# Mutating an antibody against a Pseudomonas Sel1 repeat protein

An arginine on one of the target's helices, met by acidic side chains from both antibody chains, stood out in this arginine-rich site. The target was a Sel1 repeat family protein from Pseudomonas, possibly just one domain of it, and the binder was an antibody Fv.

Target sequence: MRVAEWLLDSPRLSESHNAKHLAGRLLKQPAREGVVAAQSRLGQLMCRECGNARDRRIGQDLLRQAARAGDHRAQVELGLLED

Starting Fv: VH: QVQLPESGPRLVKPSETLSLTCSVSGESINKRSNLWTWIRQHPGKGLEWIGNINHRGNTNYSPSLKTRLTISIDTSKNQFYLRLNSATAADTAVYYCAREELSRDPDDDSGFVMDVWGQGTTVTVSS VL: DIVMTQSPLSLPVTPGEPASISCRSSQSVDDELGYRLLDWYLQKPGQSPQLLIYLGSRRFSGVPDRFSGSGSGTYFTLKISRVEAEDVGVYYCMQLVQNNQTFGQGTKVEIK

Predicted structure:
């Protein structure tokens, strides 16, 4: 979790494709284990990077799970997908 | 409300280019959350996925069609396009465009799969 | 490419009775997060296809609960608990685990 958050939240790294890819890999196990913050961040990443139908389906389901658990980031992100 | 009418020539001669337009109405094609998709259905047969494109122009193509296939997007016209070079009789089919959209409501499952389809347009490749 | 094989290809049904359609993939359609990347579509006569089930078992909005999807890995089943006359048409499974999406051949469901 902490390394993935550093990769995504660092001003110098947050736009890097490699940093985003690595963060996504690090978030998968916590998200599978039900860590709400990991579900929220991985879901956000998958929906925003949006190269294929697989990532869109998975990313949205992760955001829905996190939002139903009360995660404010996931609730905001689902609203922003309207754009 | 969202509609995806397909348009283009219904008859294409062999070796010519099959060209279709999908005109998107009811929303902007420039939404980052969407994939815009072409699918076809041969006479008396099942569905075949052709490829998709996102708002930036990034594409995924069916490997069997890739060498002849171009999908493109024009956000200023709210349209995306199918171009299939060197048409043969095997390209005769009903062609559909479809939207894949992500749902906006955490409690609502609608709207993030290929949930909106055009009505389809028949293209015949014949001498 | 992942090949999707449906069985049966033709399924005559009696209204009120259950129906079952299988879909087998040449490779697993599960991902490492445990998602099953398989959709089911119905194309009713004269209509464009419509989504029924996504992620292996999730019903799309407005789809009656008589439809259910199950399975994992390489083998999936769509079940209709009580077939209605409006359920006739061709049913397709589709994998999306790869960027190249592929459909099964279709299963035509029709009234006996």

All structures and changes in binding described here were predicted, and none was measured. Numbering runs sequentially along each chain rather than following an antibody scheme.

At the start, that arginine, target Arg57, formed salt bridges with heavy-chain Glu100 and light-chain Asp39. Each mutant was made from the best design so far and compared with it.

## Light-chain aspartate 39 to glutamate

This CDR-L1 mutation was predicted to weaken binding greatly and was dropped. Aspartate had paired with target Arg57, and glutamate keeps the charge with a longer reach. The mutant could not be placed reliably on the target, so the cause was unclear.

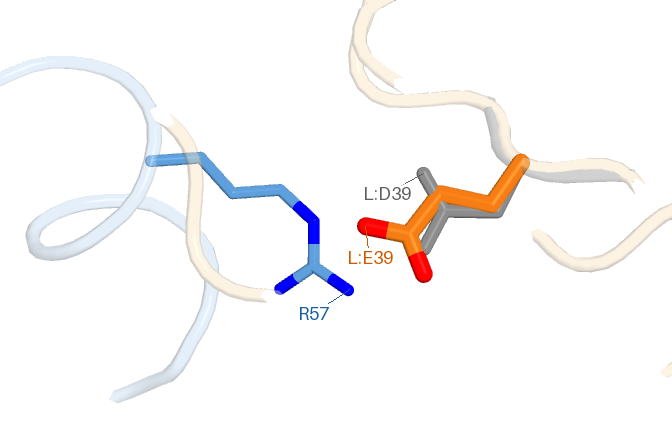
Light-chain aspartate 39 to glutamate, laid onto the earlier pose near target Arg57, with the old side chain gray, the new one orange and the target blue. Each close-up shows one of several predicted models, with close polar atoms joined by dashes; the text follows the consensus of the predictions, so the two can differ.

## Heavy-chain glutamate 101 to glycine and aspartate 108 to isoleucine, light-chain aspartate 39 to glutamate

Predicted binding improved, and all three mutations were carried forward. Light-chain Glu39 kept the salt bridge to target Arg57. In CDR-H3, position 101 had no stable contact before or after, while Ile108 lost aspartate's backbone hydrogen bond to target Arg64. Since Glu39 alone had fared badly, the heavy-chain changes probably mattered, perhaps by reshaping their loop.

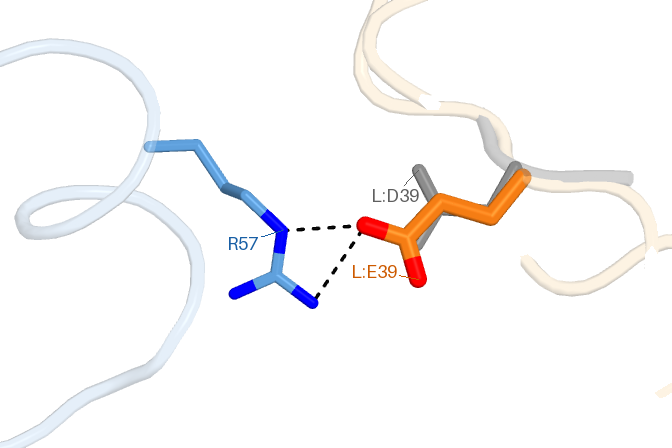
Light-chain aspartate 39 to glutamate, beside target Arg57.

## Heavy-chain asparagine 54 to lysine, light-chain tyrosine 35 to threonine and asparagine 99 to lysine

Predicted binding was essentially unchanged, and the mutant was set aside. In CDR-L1, Thr35 retained tyrosine's contacts with target Ile58 and Asp61 but lost Leu62 and Gln65. Heavy-chain Lys54 packed against target Gly51 but brought like charge near target Arg56. Light-chain Lys99 traded a hydrogen bond to target Asn52 for packing. Gains and losses may have cancelled.

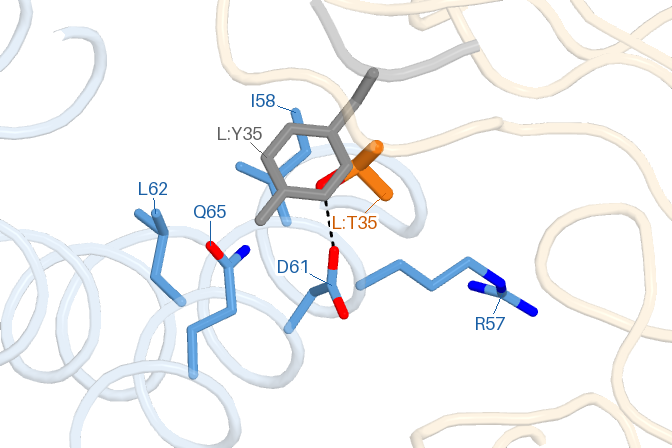
Light-chain tyrosine 35 to threonine, with target Ile58, Asp61, Leu62 and Gln65.

## Light-chain leucine 33 to glutamate

The mutant ranked far lower and was discarded. This CDR-L1 leucine had rested against target Lys28 and Arg32, and no dependable pose emerged with glutamate. Those basic residues also have long hydrocarbon stems, which may suit a nonpolar neighbour better than an acid.

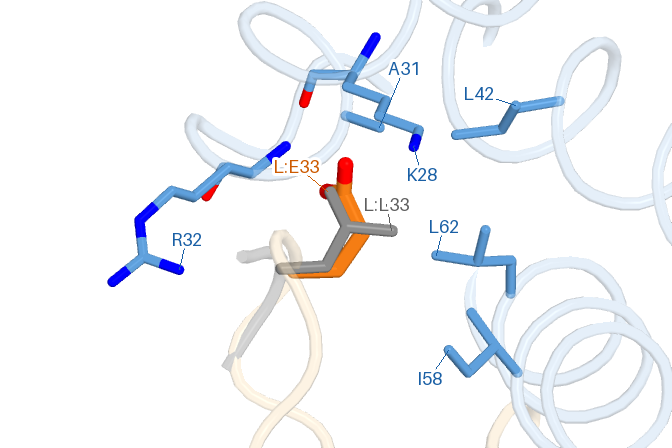
Light-chain leucine 33 to glutamate, laid onto the earlier pose near target Lys28, Arg32 and Leu42.

## Heavy-chain leucine 102 to histidine, light-chain glycine 34 to valine and asparagine 99 to serine

These mutations were predicted to be harmful together and were not kept. In CDR-H3, His102 preserved leucine's packing against target Gln60, Leu81 and Glu82, adding a hydrogen bond to Gln60. Light-chain Val34 newly touched target Arg32, while Ser99 lost the hydrogen bond to target Asn52. No single mutation could be blamed.

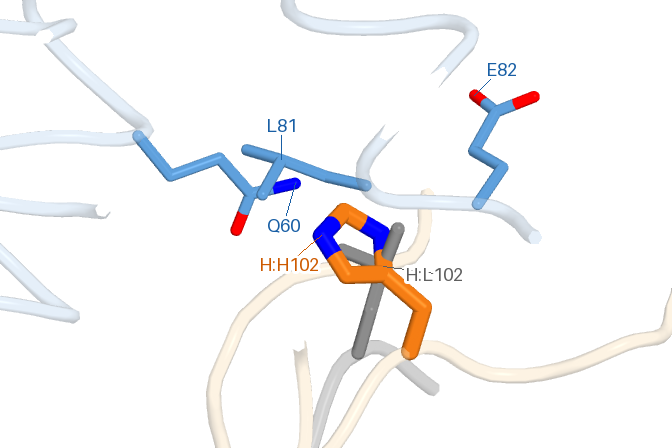
Heavy-chain leucine 102 to histidine, with target Gln60, Leu81 and Glu82.

## Heavy-chain asparagine 34 to serine and serine 110 to glycine, light-chain tyrosine 35 to leucine

By the model, this mutant was much less likely to bind, and it was dropped. Light-chain Leu35 still packed against target Ile58 and Asp61 but lacked tyrosine's hydrogen bonds to Asp61 and Gln65. Heavy-chain position 34 only grazed target Arg56 either way, and Gly110 added a backbone hydrogen bond to target Gln60. Losing the hydroxyl, which threonine had retained, was a plausible but unisolated cause.

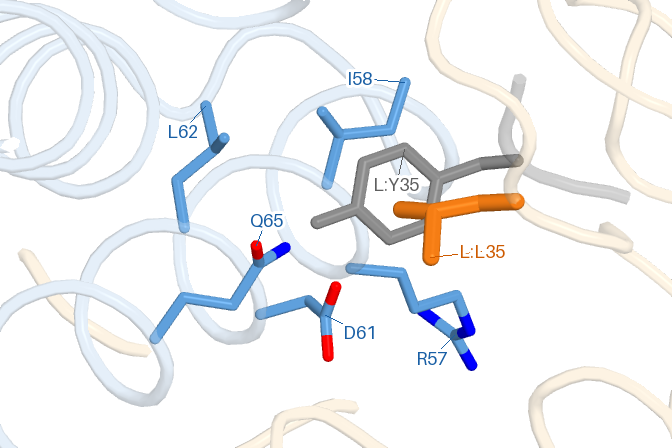
Light-chain tyrosine 35 to leucine, with target Ile58, Asp61, Leu62 and Gln65.

## Heavy-chain aspartate 115 to asparagine

This mutation was predicted to strengthen binding and joined the best design so far. Neither side chain made a lasting target contact from this CDR-H3 position. Elsewhere, heavy-chain Arg32 gained a backbone hydrogen bond to target Arg56, and Ser33 packed against target Leu81. Removing the charge presumably acted indirectly.

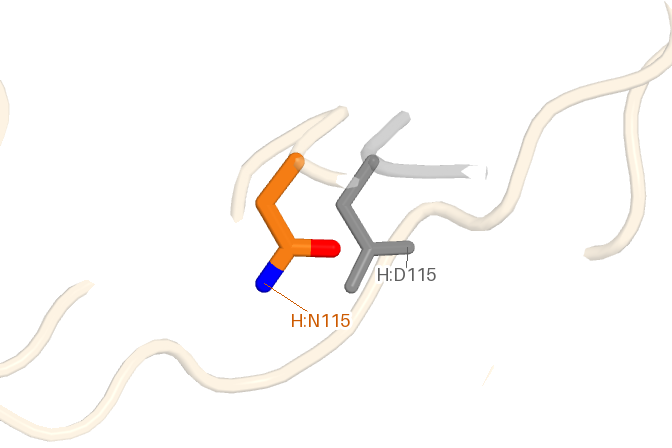
Heavy-chain aspartate 115 to asparagine, with no target residue close enough to draw.

## Heavy-chain serine 33 to glycine, light-chain aspartate 31 to leucine and leucine 96 to phenylalanine

Predicted binding fell sharply, and none was kept. Heavy-chain Ser33 had hydrogen-bonded to target Arg56 and Leu81. Light-chain Asp31 had lain against target Ile58, and Leu96 against target Ala53 and Arg57. Without a trustworthy pose, the effects of lost hydrogen bonding, lost charge and added bulk could not be separated.

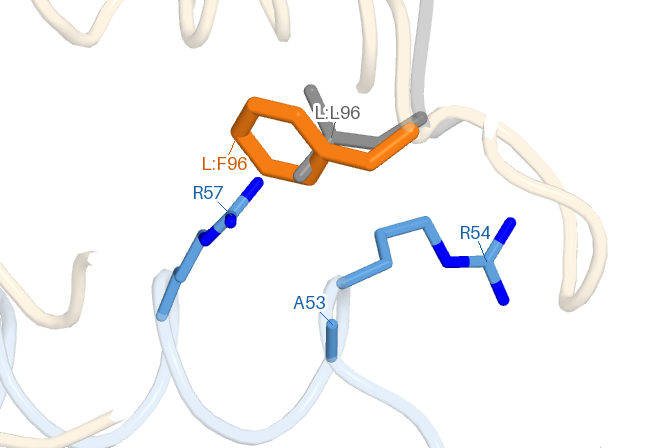
Light-chain leucine 96 to phenylalanine, near target Ala53, Arg54 and Arg57.

## Heavy-chain serine 110 to arginine, light-chain leucine 33 to aspartate

The pair ranked far lower and was discarded. Light-chain Asp33 formed salt bridges with target Lys28 and Arg32, replacing leucine's packing against Lys28 and Leu42. Heavy-chain Arg110 lost serine's faint contact with target Gln60 and Arg64. Alongside the glutamate mutant, this suggested that ion pairs could not replace nonpolar packing at light-chain 33, though Arg110 may have contributed.

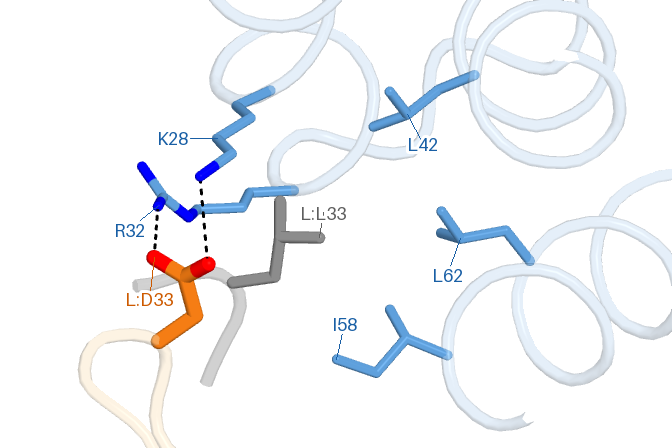
Light-chain leucine 33 to aspartate, with target Lys28, Arg32 and Leu42.

## Heavy-chain phenylalanine 112 to glutamate, light-chain glutamate 32 to tyrosine

These mutations were predicted to be harmless but brought no gain and were left behind. In CDR-H3, Phe112 had packed against target Arg56, Arg57 and Gln60, whereas glutamate only brushed Arg56. Light-chain Tyr32 lay against target Lys28 and Arg32, giving up a salt bridge to Lys28. New CDR-H2 contacts with target Glu49 may have compensated.

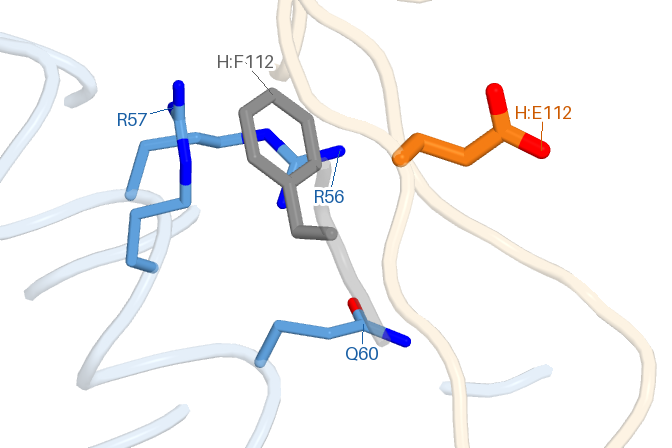
Heavy-chain phenylalanine 112 to glutamate, near target Arg56, Arg57 and Gln60.

## Heavy-chain aspartate 109 to glutamate

The mutant ranked about level and was not adopted. Aspartate's salt bridge from CDR-H3 to target Arg64 disappeared, and glutamate found no steady partner. That bridge apparently contributed little.

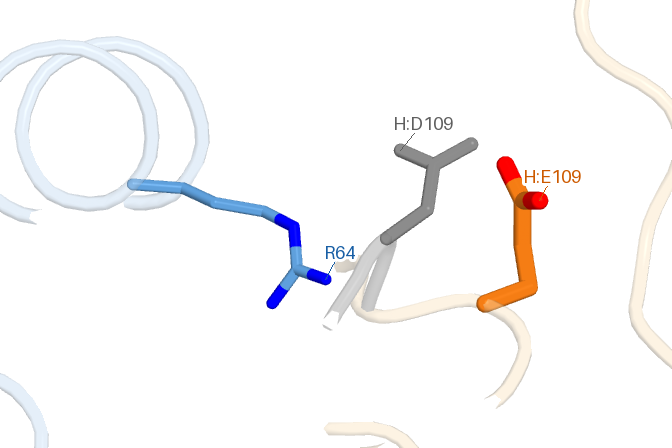
Heavy-chain aspartate 109 to glutamate, near target Arg64.

## Light-chain tyrosine 35 to arginine

Predicted binding was greatly reduced, so tyrosine stayed. It had packed against target Ile58, Asp61 and Leu62 and hydrogen-bonded to Asp61 and Gln65. The mutant had no reliable pose, but a positive charge may be unwelcome on this already basic surface.

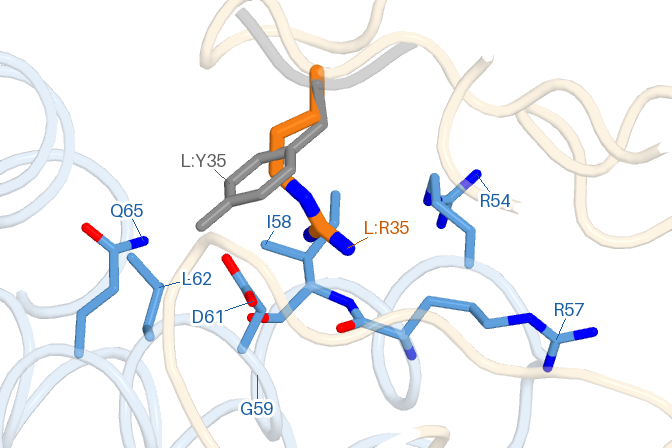
Light-chain tyrosine 35 to arginine, laid onto the earlier pose near target Ile58, Asp61, Leu62 and Gln65.

## Heavy-chain aspartate 109 to glutamate, light-chain tyrosine 35 to arginine and glutamate 39 to aspartate

This combination ranked far lower and was dropped. Light-chain Arg35 reproduced tyrosine's packing and formed a salt bridge with target Asp61. Light-chain Asp39 still paired with target Arg57, and heavy-chain Glu109 reached target Arg68 as well as Arg64. These attractive contacts did not explain the result, although heavy-chain Ser33 lost hold of target Leu81. Arg35, predicted to be harmful alone, was the likeliest cause.

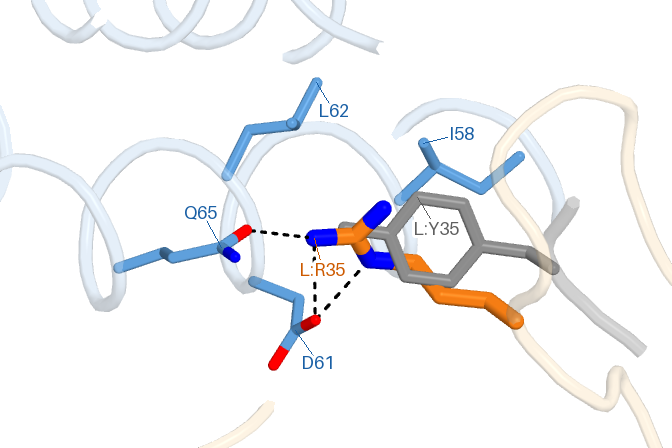
Light-chain tyrosine 35 to arginine, with target Ile58, Asp61, Leu62 and Gln65.

## Light-chain leucine 37 to phenylalanine

The model made this mutant far less likely to bind, and leucine was retained. In CDR-L1, the ring kept leucine's packing against target Arg54 and Ile58 and added Arg57. However, heavy-chain Lys31 and Ser33 lost contact with target Asp83 and Leu81, respectively. The extra bulk may have shifted the whole antibody.

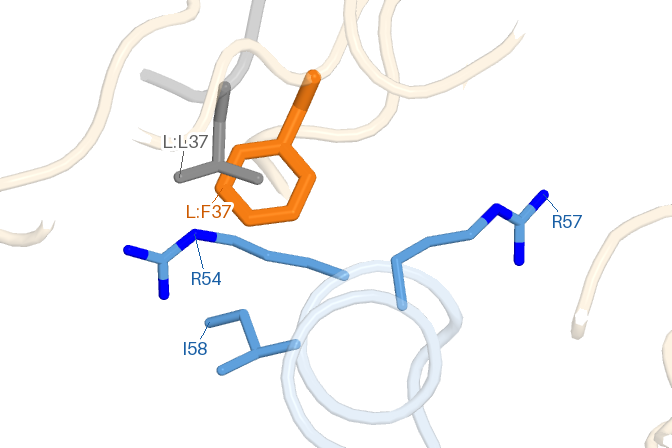
Light-chain leucine 37 to phenylalanine, with target Arg54, Arg57 and Ile58.

## Heavy-chain leucine 102 to methionine, light-chain valine 97 to glycine

Together these were predicted to be helpful, and both were carried forward. Heavy-chain Met102 kept the packing against target Gln60, Leu81 and Glu82. In CDR-L3, Gly97 lost valine's backbone hydrogen bond to target Arg54, but neighbouring Leu96 took it over and also packed there. Flexibility in either residue may have improved the fit, though neither was tested alone.

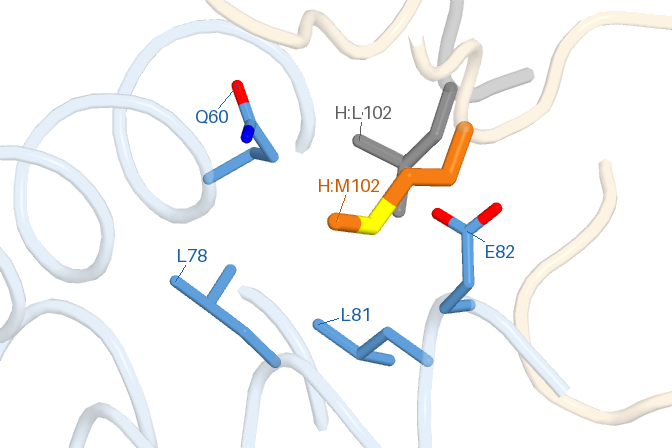
Heavy-chain leucine 102 to methionine, with target Gln60, Leu78, Leu81 and Glu82.

## Heavy-chain phenylalanine 112 to arginine

This mutation was predicted to weaken binding severely and was discarded. Phenylalanine had packed against target Arg56, Arg57 and Gln60, while arginine held no stable contact. Since glutamate had been tolerated in a double mutant, charge repulsion seemed a better explanation than loss of the ring.

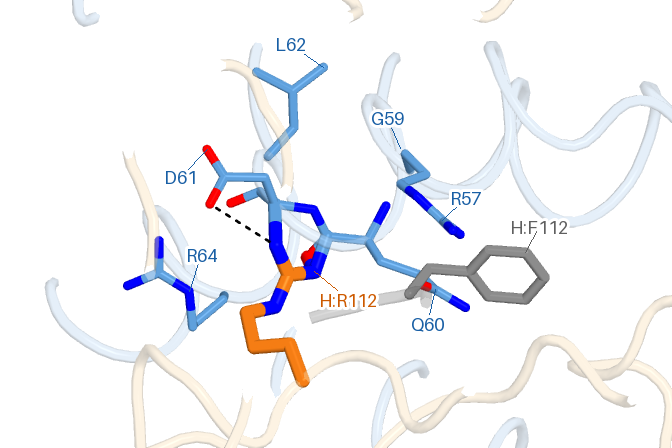
Heavy-chain phenylalanine 112 to arginine, with the old binder laid onto the new pose near target Arg57, Gln60 and Arg64.

## Heavy-chain arginine 56 to tyrosine and phenylalanine 112 to glutamine

Predicted binding stayed about the same, and the pair was not adopted. Heavy-chain position 56, in CDR-H2, had no consistent target contact either way. Gln112 preserved the packing against target Arg56, Arg57 and Gln60, suggesting that a neutral polar side chain could stand in for the ring.

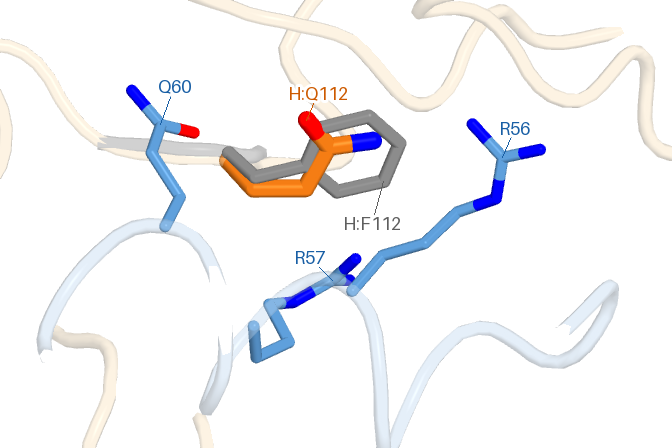
Heavy-chain phenylalanine 112 to glutamine, with target Arg56, Arg57 and Gln60.

## The best design and what the predictions favored

The best design carried heavy-chain Gly101, Met102, Ile108 and Asn115 with light-chain Glu39 and Gly97. It ranked far higher than the start, and its predicted interface was moderately confident.

Final Fv: VH: QVQLPESGPRLVKPSETLSLTCSVSGESINKRSNLWTWIRQHPGKGLEWIGNINHRGNTNYSPSLKTRLTISIDTSKNQFYLRLNSATAADTAVYYCAREGMSRDPDIDSGFVMNVWGQGTTVTVSS VL: DIVMTQSPLSLPVTPGEPASISCRSSQSVDDELGYRLLEWYLQKPGQSPQLLIYLGSRRFSGVPDRFSGSGSGTYFTLKISRVEAEDVGVYYCMQLGQNNQTFGQGTKVEIK

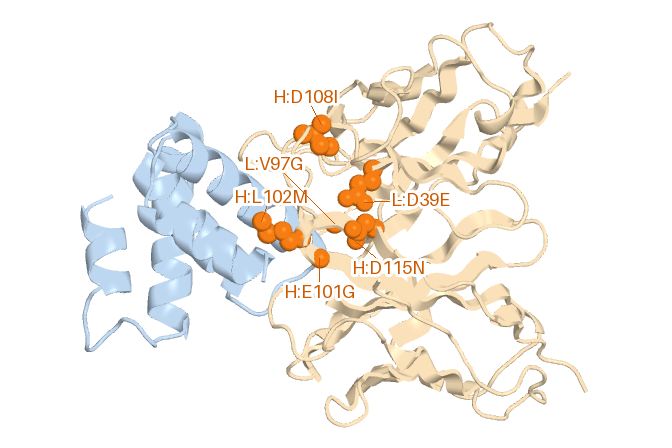
The final complex, with the target pale blue, the binder pale orange and side chains that differ from the start as orange spheres.

The predictions favored keeping acidic partners for target Arg57 at heavy-chain 100 and light-chain 39, where the preferred length apparently depended on CDR-H3. Light-chain CDR-L1 carried much of the interface. It did best with leucine at 33 against target Lys28 and Arg32, leucine at 37 against target Arg54 and Ile58, and tyrosine at 35 bonding to target Asp61 and Gln65, with threonine tolerated in combination.

On the heavy chain, the favored designs held target Leu81 with Ser33 and a flexible nonpolar residue at 102. Position 112 accepted phenylalanine or, alongside other mutations, glutamine or glutamate, and position 115 favored asparagine over aspartate.

The predictions argued against acids at light-chain 33, phenylalanine at light-chain 37, and arginine at light-chain 35 or heavy-chain 112. Despite its many arginines, this target appeared to favor well-fitted packing over additional salt bridges.